Scientist: The target is a DUF3263 domain-containing protein from Microbacterium: MPTVPELFAFENQHPRHTSHKEMLIVDELGLAPARYYQLLNHAAGSLEGVQLDPILCRRVTHSRLVRDDRPAS

The starting nanobody, numbered sequentially along its chain, is: QVQLVESGGGLVQAGGSLRLSCAASGFTVSYYGMLWYRQAPGKQRELVAAITKSGTTVYADFVEGRFTISRGNAKNTVYLQMNSLSVEDTAVYYCATPTYEGGIGLDPYWGQGTQVTVSS

Predicted structure:
């Protein structure tokens, strides 16, 4: 199971949800995408996560409340 | 050139079984993550099952133990055994593999898909 630093490193490398990100979540982390996002959301709300990367935590929390539907450019 | 060709789809009664195949060319399937996706009419394409390059299998929650992904290395082929099919499994099923070089904007490789239709 990935650690909080590992989840955050992966999210910073792949900030937008795409089919390719889903495939890499599976192949690199061994997680279904739904499970990855459950773990990411939990870490972003945790004391450890906020201490590690408060900007990422704020971004993750915002994405849960407001759907980001614009493609990366 | 990487190519993925799905086969084994068709019409099946609810409760029945199908085995899908994904024949790969241009690379060796045992060295890469291989995934099955599906897309039903009016729905987004969704992950069904995957086998990682290390051999770990991953399934979507809706699979509920009914499907099994495997590799047939002698035929450079990935399989999806689908049992206990229901009408909700009706979709086009796609085989896919990620692009591992880190170029921005690179798309994963996709097959053309095979139709699975489950009748009640």
């Amino acid at each position: 199971m990935p650690t909080v630093p590992e989840l955050f490193a992966f999210e910073n490398q792949h900030p937008r949800h795409t089919s390719h990100k889903e495939m890499l979540i599976v192949d690199e982390l061994g997680l279904a995408p739904a499970r990855y996002y459950q773990l990411l959301n939990h870490a972003a709300g945790s004391l450890e996560g906020v201490q590690l990367d408060p900007i990422l935590c704020r971004r993750v929390t915002h994405s849960r409340l407001v759907r980001d539907d614009r493609p990366a450019s | 050139q990487v190519q993925l060709v799905e086969s084994g789809g068709g019409l099946v009664q609810a409760g029945g079984s199908l085995r899908l195949s994904c024949a790969a060319s241009g690379f060796t399937v045992s060295y890469y993550g291989m995934l099955w996706y599906r897309q039903a009419p009016g729905k987004q394409r969704e992950l069904v099952a995957a086998i990682t390059k290390s051999g770990t299998t991953v399934y979507a929650d809706f699979v509920e133990g009914r499907f099994t992904i495997s590799r047939g290395n002698a035929k450079n082929t990935v399989y999806l055994q689908m049992n206990s099919l229901s009408v909700e499994d009706t979709a086009v099923y796609y085989c896919a593999t990620p692009t591992y070089e880190g170029g921005i904007g690179l798309d994963p490789y996709w097959g053309q898909g095979t139709q699975v239709t489950v009748s009640s």

Structures and binding outcomes alike are computed predictions, not measurements.

Is the T99R variant predicted to bind the target worse?

Colleague: No, about equally. In CDR3, both threonine and arginine hydrogen-bond to target H20 through their backbone, which may explain the tolerance. We keep the starting design.

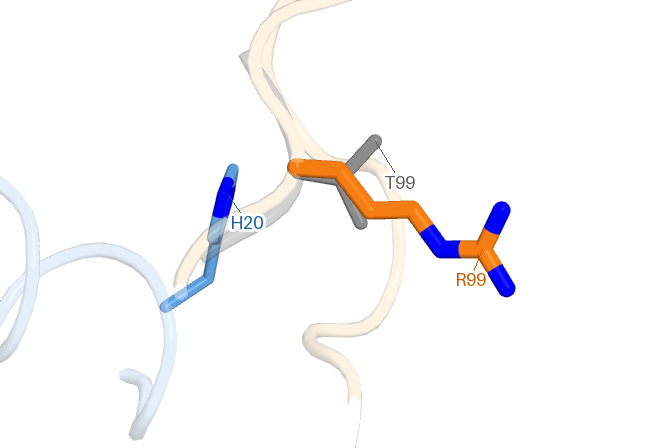
T99R beside target H20, with the old side chain gray, the new one orange and the target blue. These views use one predicted model apiece and draw its polar contacts as dashes; the text follows the consensus of the predictions, so the two can differ.

Scientist: Does T52N improve predicted binding?

Colleague: Yes. This CDR2 position still rests against target V26 and D27, and asparagine adds a hydrogen bond to the V26 backbone. That may outweigh two lost hydrogen bonds, from binder T99 to target H20 and binder Y100 to target D27. T52N carries forward.

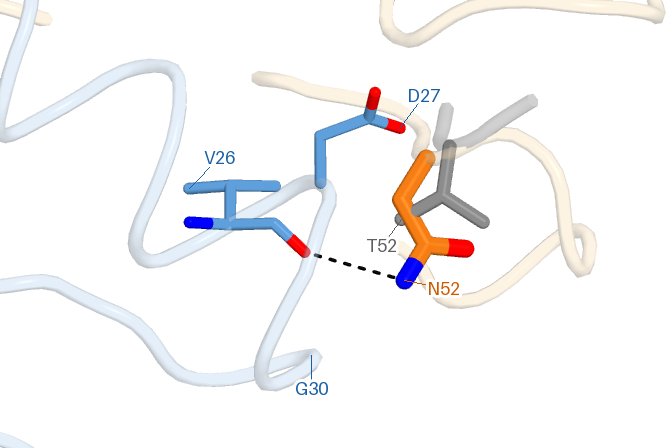
T52N with target V26, D27 and G30.

Scientist: Is N52T/P108R predicted to bind more strongly?

Colleague: No, it appears far weaker, with no reliable binding arrangement. It removes the asparagine just gained and puts a long, charged side chain where CDR3's proline meets target H20 and M23. Either could be responsible.

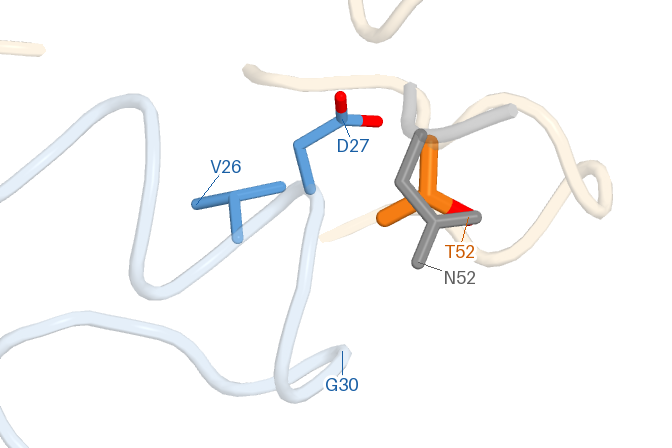
N52T laid onto the earlier design's pose, with target V26, D27 and G30.

Scientist: Sort T97Y into stronger binder, weaker binder or no change.

Colleague: Weaker binder, by prediction. Both residues only graze target M23 from CDR3, and the two hydrogen bonds lost with T52N return, so the contacts don't explain the decline.

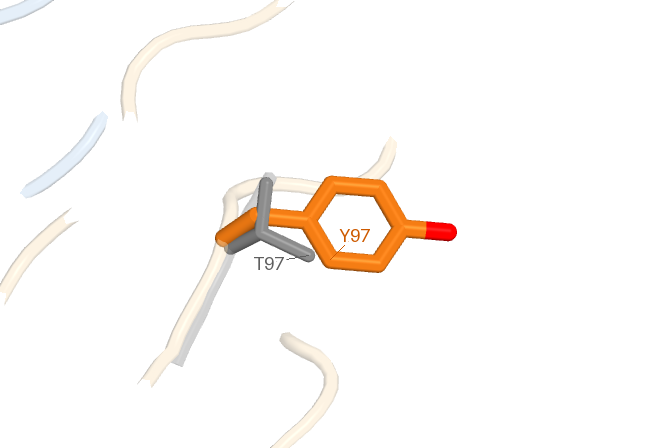
T97Y, with no target residue near enough to draw.

Scientist: Does Y100F/P108T cost us any predicted binding?

Colleague: Yes, a great deal, and the nanobody's placement becomes uncertain. Binder Y100 only brushes target L24 beforehand, whereas P108 sits against target H20 and M23. Losing proline's ring is a plausible cause, but neither substitution is isolated.

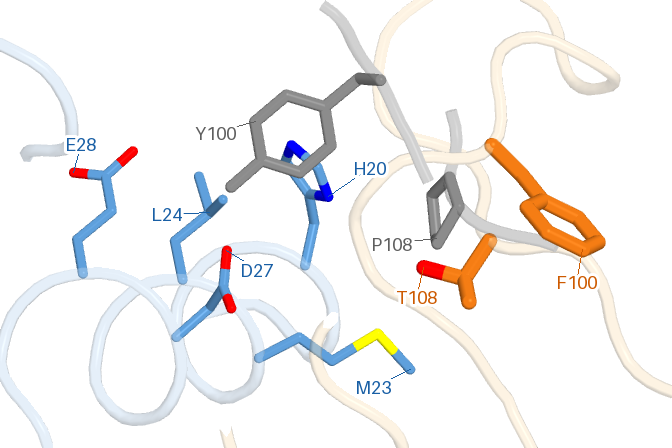
Y100F/P108T with target H20, M23, L24, D27 and E28.

Scientist: Estimate whether T99R/D107E improves, impairs or maintains binding.

Colleague: It is predicted to improve it. R99 restores the backbone hydrogen bond to target H20, while neither acid at CDR3 position 107 makes lasting contact. T99R alone is neutral in the starting design, where that bond already exists, so context may matter, though D107E could contribute. Both carry forward.

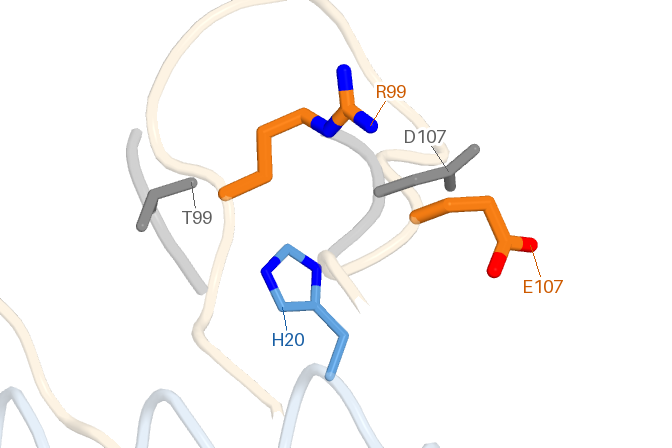
T99R/D107E near target H20, with the old binder laid onto the new pose.

Scientist: Is K53Y/R99Y expected to bind worse?

Colleague: Yes, far worse. In CDR2, Y53 keeps lysine's packing and backbone hydrogen bond with target D27, but Y99 loses hold of target H20. That loss, or removing a positive charge beside the acidic D27, may be responsible.

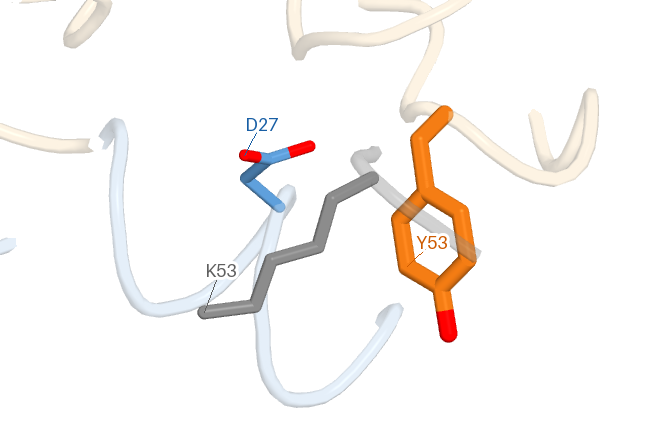
K53Y beside target D27.

Scientist: Does N52T/R99Q improve binding?

Colleague: No, predicted binding is much worse. T52 loses the bond to target V26's backbone, and Q99 trades its bond with target H20 for a glancing contact with L24. Binder Y37 also loses its bond to target S19, and packing shifts around target V26 and G30. The missing hydrogen bonds plausibly add up.

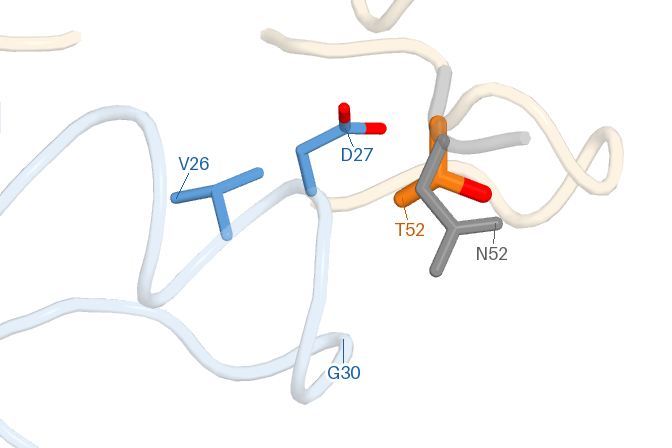
N52T with target V26, D27 and G30.

Scientist: Is L35Q/N52L predicted to bind more strongly?

Colleague: No, it appears far weaker, and no dependable complex emerges. Glutamine puts a polar group where CDR1's leucine touches the hydrophobic target M23, while L52 lacks an amide to bond with target V26's backbone. Both look like chemical mismatches.

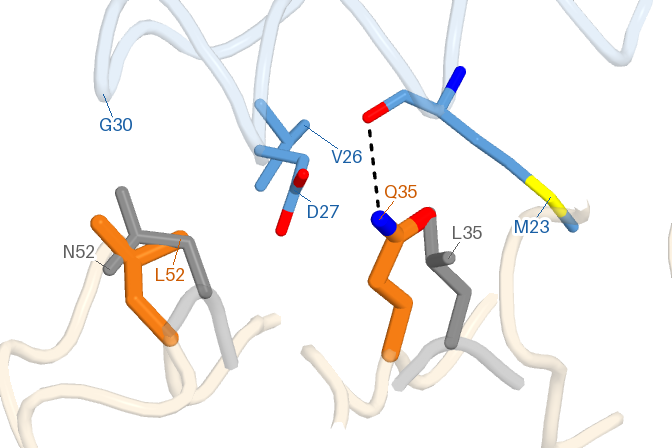
L35Q/N52L with target M23, V26, D27 and G30.

Scientist: Where does L35G/P108D fall: stronger, weaker or unchanged?

Colleague: Much weaker, by prediction. D108 keeps contact with target H20 and M23 and even adds a hydrogen bond to H20, but G35 no longer reaches M23. Binder Y37 loses its bonds to target S19 and E22, and binder K53 its backbone bond to target D27. One new bond apparently cannot compensate.

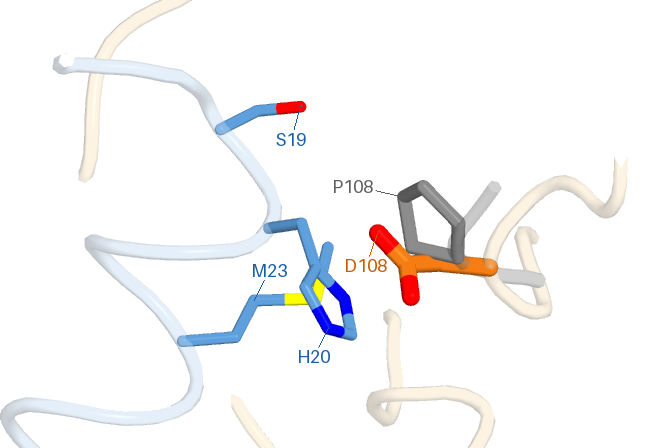
P108D with target S19, H20 and M23.

Scientist: Does A96F cost us anything?

Colleague: Yes, predicted binding falls sharply, leaving no trustworthy pose. This small CDR3 alanine lies directly against target M23, so a phenyl ring probably has no room, even though it is hydrophobic too.

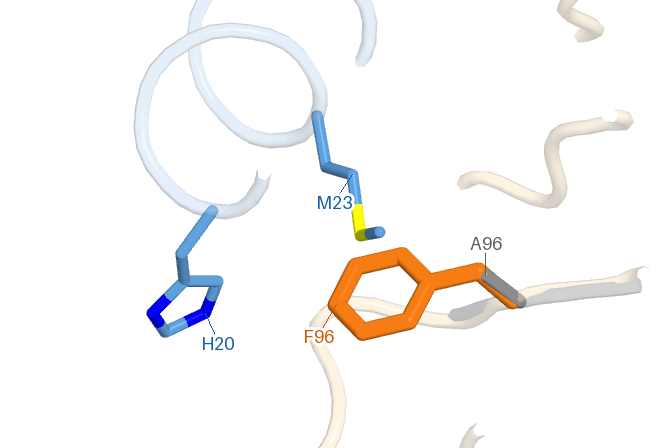
A96F laid onto the earlier design's pose, with target H20 and M23.

Scientist: Would you estimate that L35G/K53R improves, impairs or maintains binding?

Colleague: It is expected to impair it severely, with the binding geometry unresolved. Arginine preserves the positive charge near target D27, whereas glycine removes the side chain touching target M23. I suspect L35G, though the pair cannot establish that.

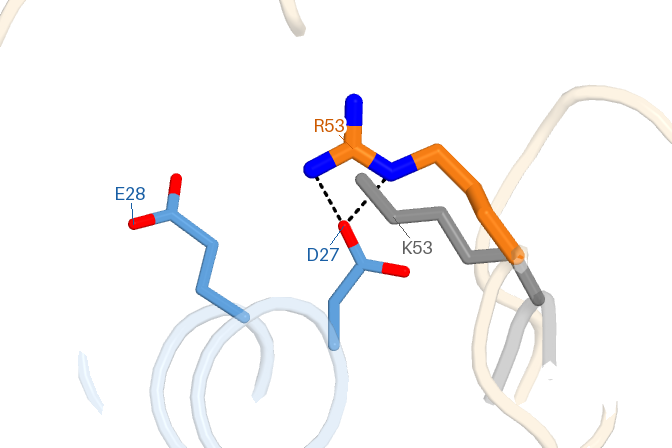
K53R with target D27 and E28.

Scientist: Is T97V going to bind worse?

Colleague: Yes, far worse in the prediction, with no convincing placement. T97 only skims target M23, so contacts offer little explanation. Since valine is similar in size and tyrosine also fares worse, threonine's hydroxyl may help shape CDR3.

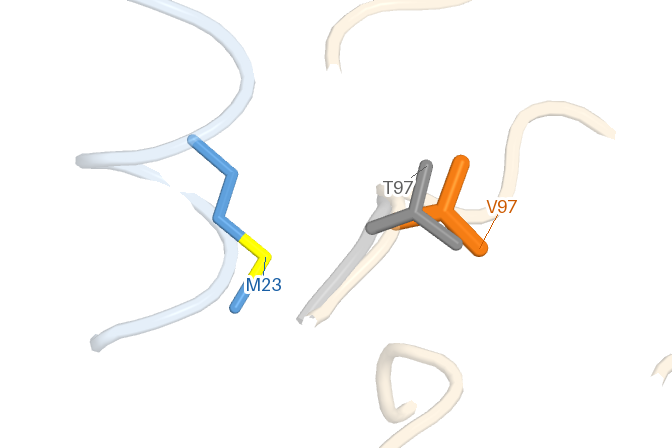
T97V near target M23.

Scientist: Does L35G/P98I improve binding?

Colleague: No, modelled binding is far worse and the pose is uncertain. Beforehand, L35 contacts target M23, and CDR3's P98 lies across target M23, L24 and D27. The substitutions may both hollow out that surface and loosen the loop.

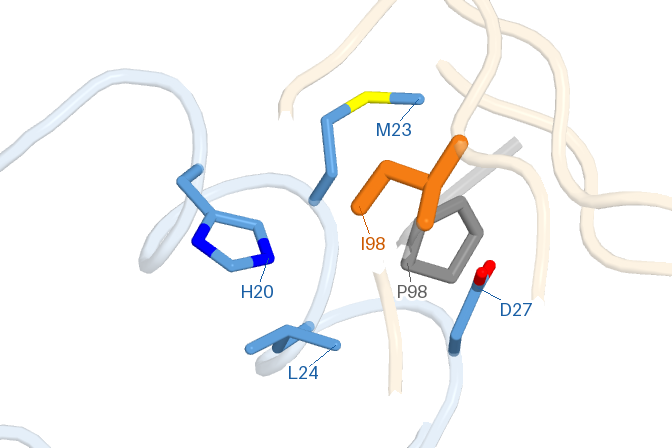
P98I with target H20, M23, L24 and D27.

Scientist: Is G33T/E101G predicted to bind more strongly?

Colleague: Yes, it appears stronger. In CDR1, glycine offers only a backbone hydrogen bond to target D27, while threonine hydrogen-bonds to D27 and nestles against both it and V26. Binder K53 exchanges its packing and backbone bond with D27 for a salt bridge, and binder N52 stops touching D27.

CDR3 position 101 makes no lasting contact either way. Threonine's added contacts may explain the gain, but removing glutamate's charge could also help. Both substitutions join the best design so far.

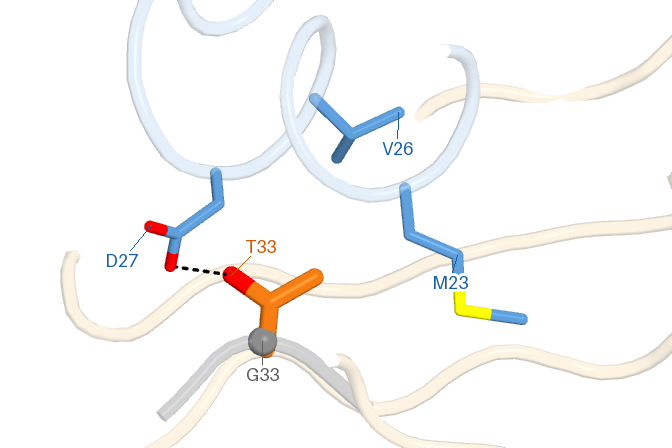
G33T with target M23, V26 and D27.

Scientist: Sort K53R/V58Y into stronger, weaker or no change.

Colleague: Weaker, as modelled. R53 retains the salt bridge to target D27. In CDR2, Y58 keeps valine's contacts with target V26, L31 and A32, and also touches G30 and bonds to its backbone. The contacts don't explain this result: more of them need not mean a better design.

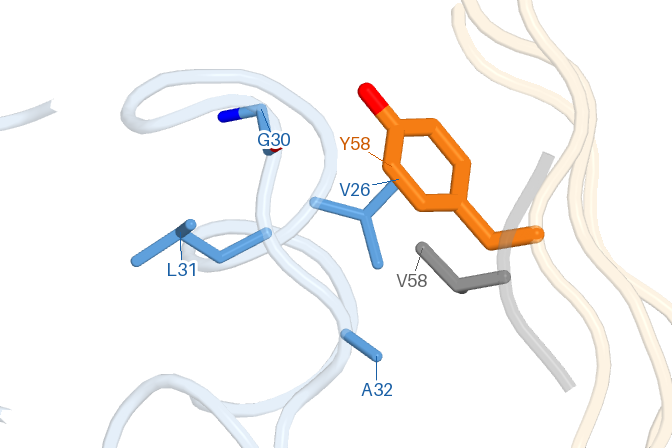
V58Y with target V26, G30, L31 and A32.

Scientist: Which design ranks best overall?

Colleague: The one carrying G33T/T52N/T99R/E101G/D107E. It is predicted to bind far better than the start, with moderate confidence in its interface. Its sequence is: QVQLVESGGGLVQAGGSLRLSCAASGFTVSYYTMLWYRQAPGKQRELVAAINKSGTTVYADFVEGRFTISRGNAKNTVYLQMNSLSVEDTAVYYCATPRYGGGIGLEPYWGQGTQVTVSS

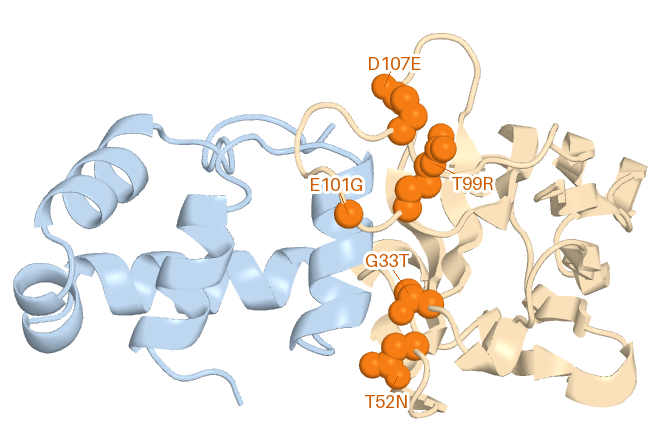
The final complex, with the target pale blue, the binder pale orange and side chains that differ from the start as orange spheres.

Scientist: What does this target want from a binder?

Colleague: The predictions favor a close-fitting, largely nonpolar surface around the target's helical M23, formed by binder L35, A96, P98 and P108 with framework Y37 and W110. Leucine at 35, a small residue at 96 and both prolines appear preferable, although only position 96 is varied alone. Binder A50, V58 and L47 extend the hydrophobic contact over target V26 and the neighboring L31, A32 and P33.

Around that center, they favor polar partners. Target D27 takes hydrogen bonds from binder T33 and Y100 and a salt bridge from K53. Binder Y37 bonds to target S19 and E22, and binder R99's backbone to target H20. Asparagine is favored at binder position 52, although the final model shows it only resting against target V26.

The predictions argue against bulk at binder position 96 and against replacing T97, despite its minimal contact. On the less direct evidence of paired substitutions, they also disfavor glycine or glutamine at 35, tyrosine or glutamine at 99, and losing either proline.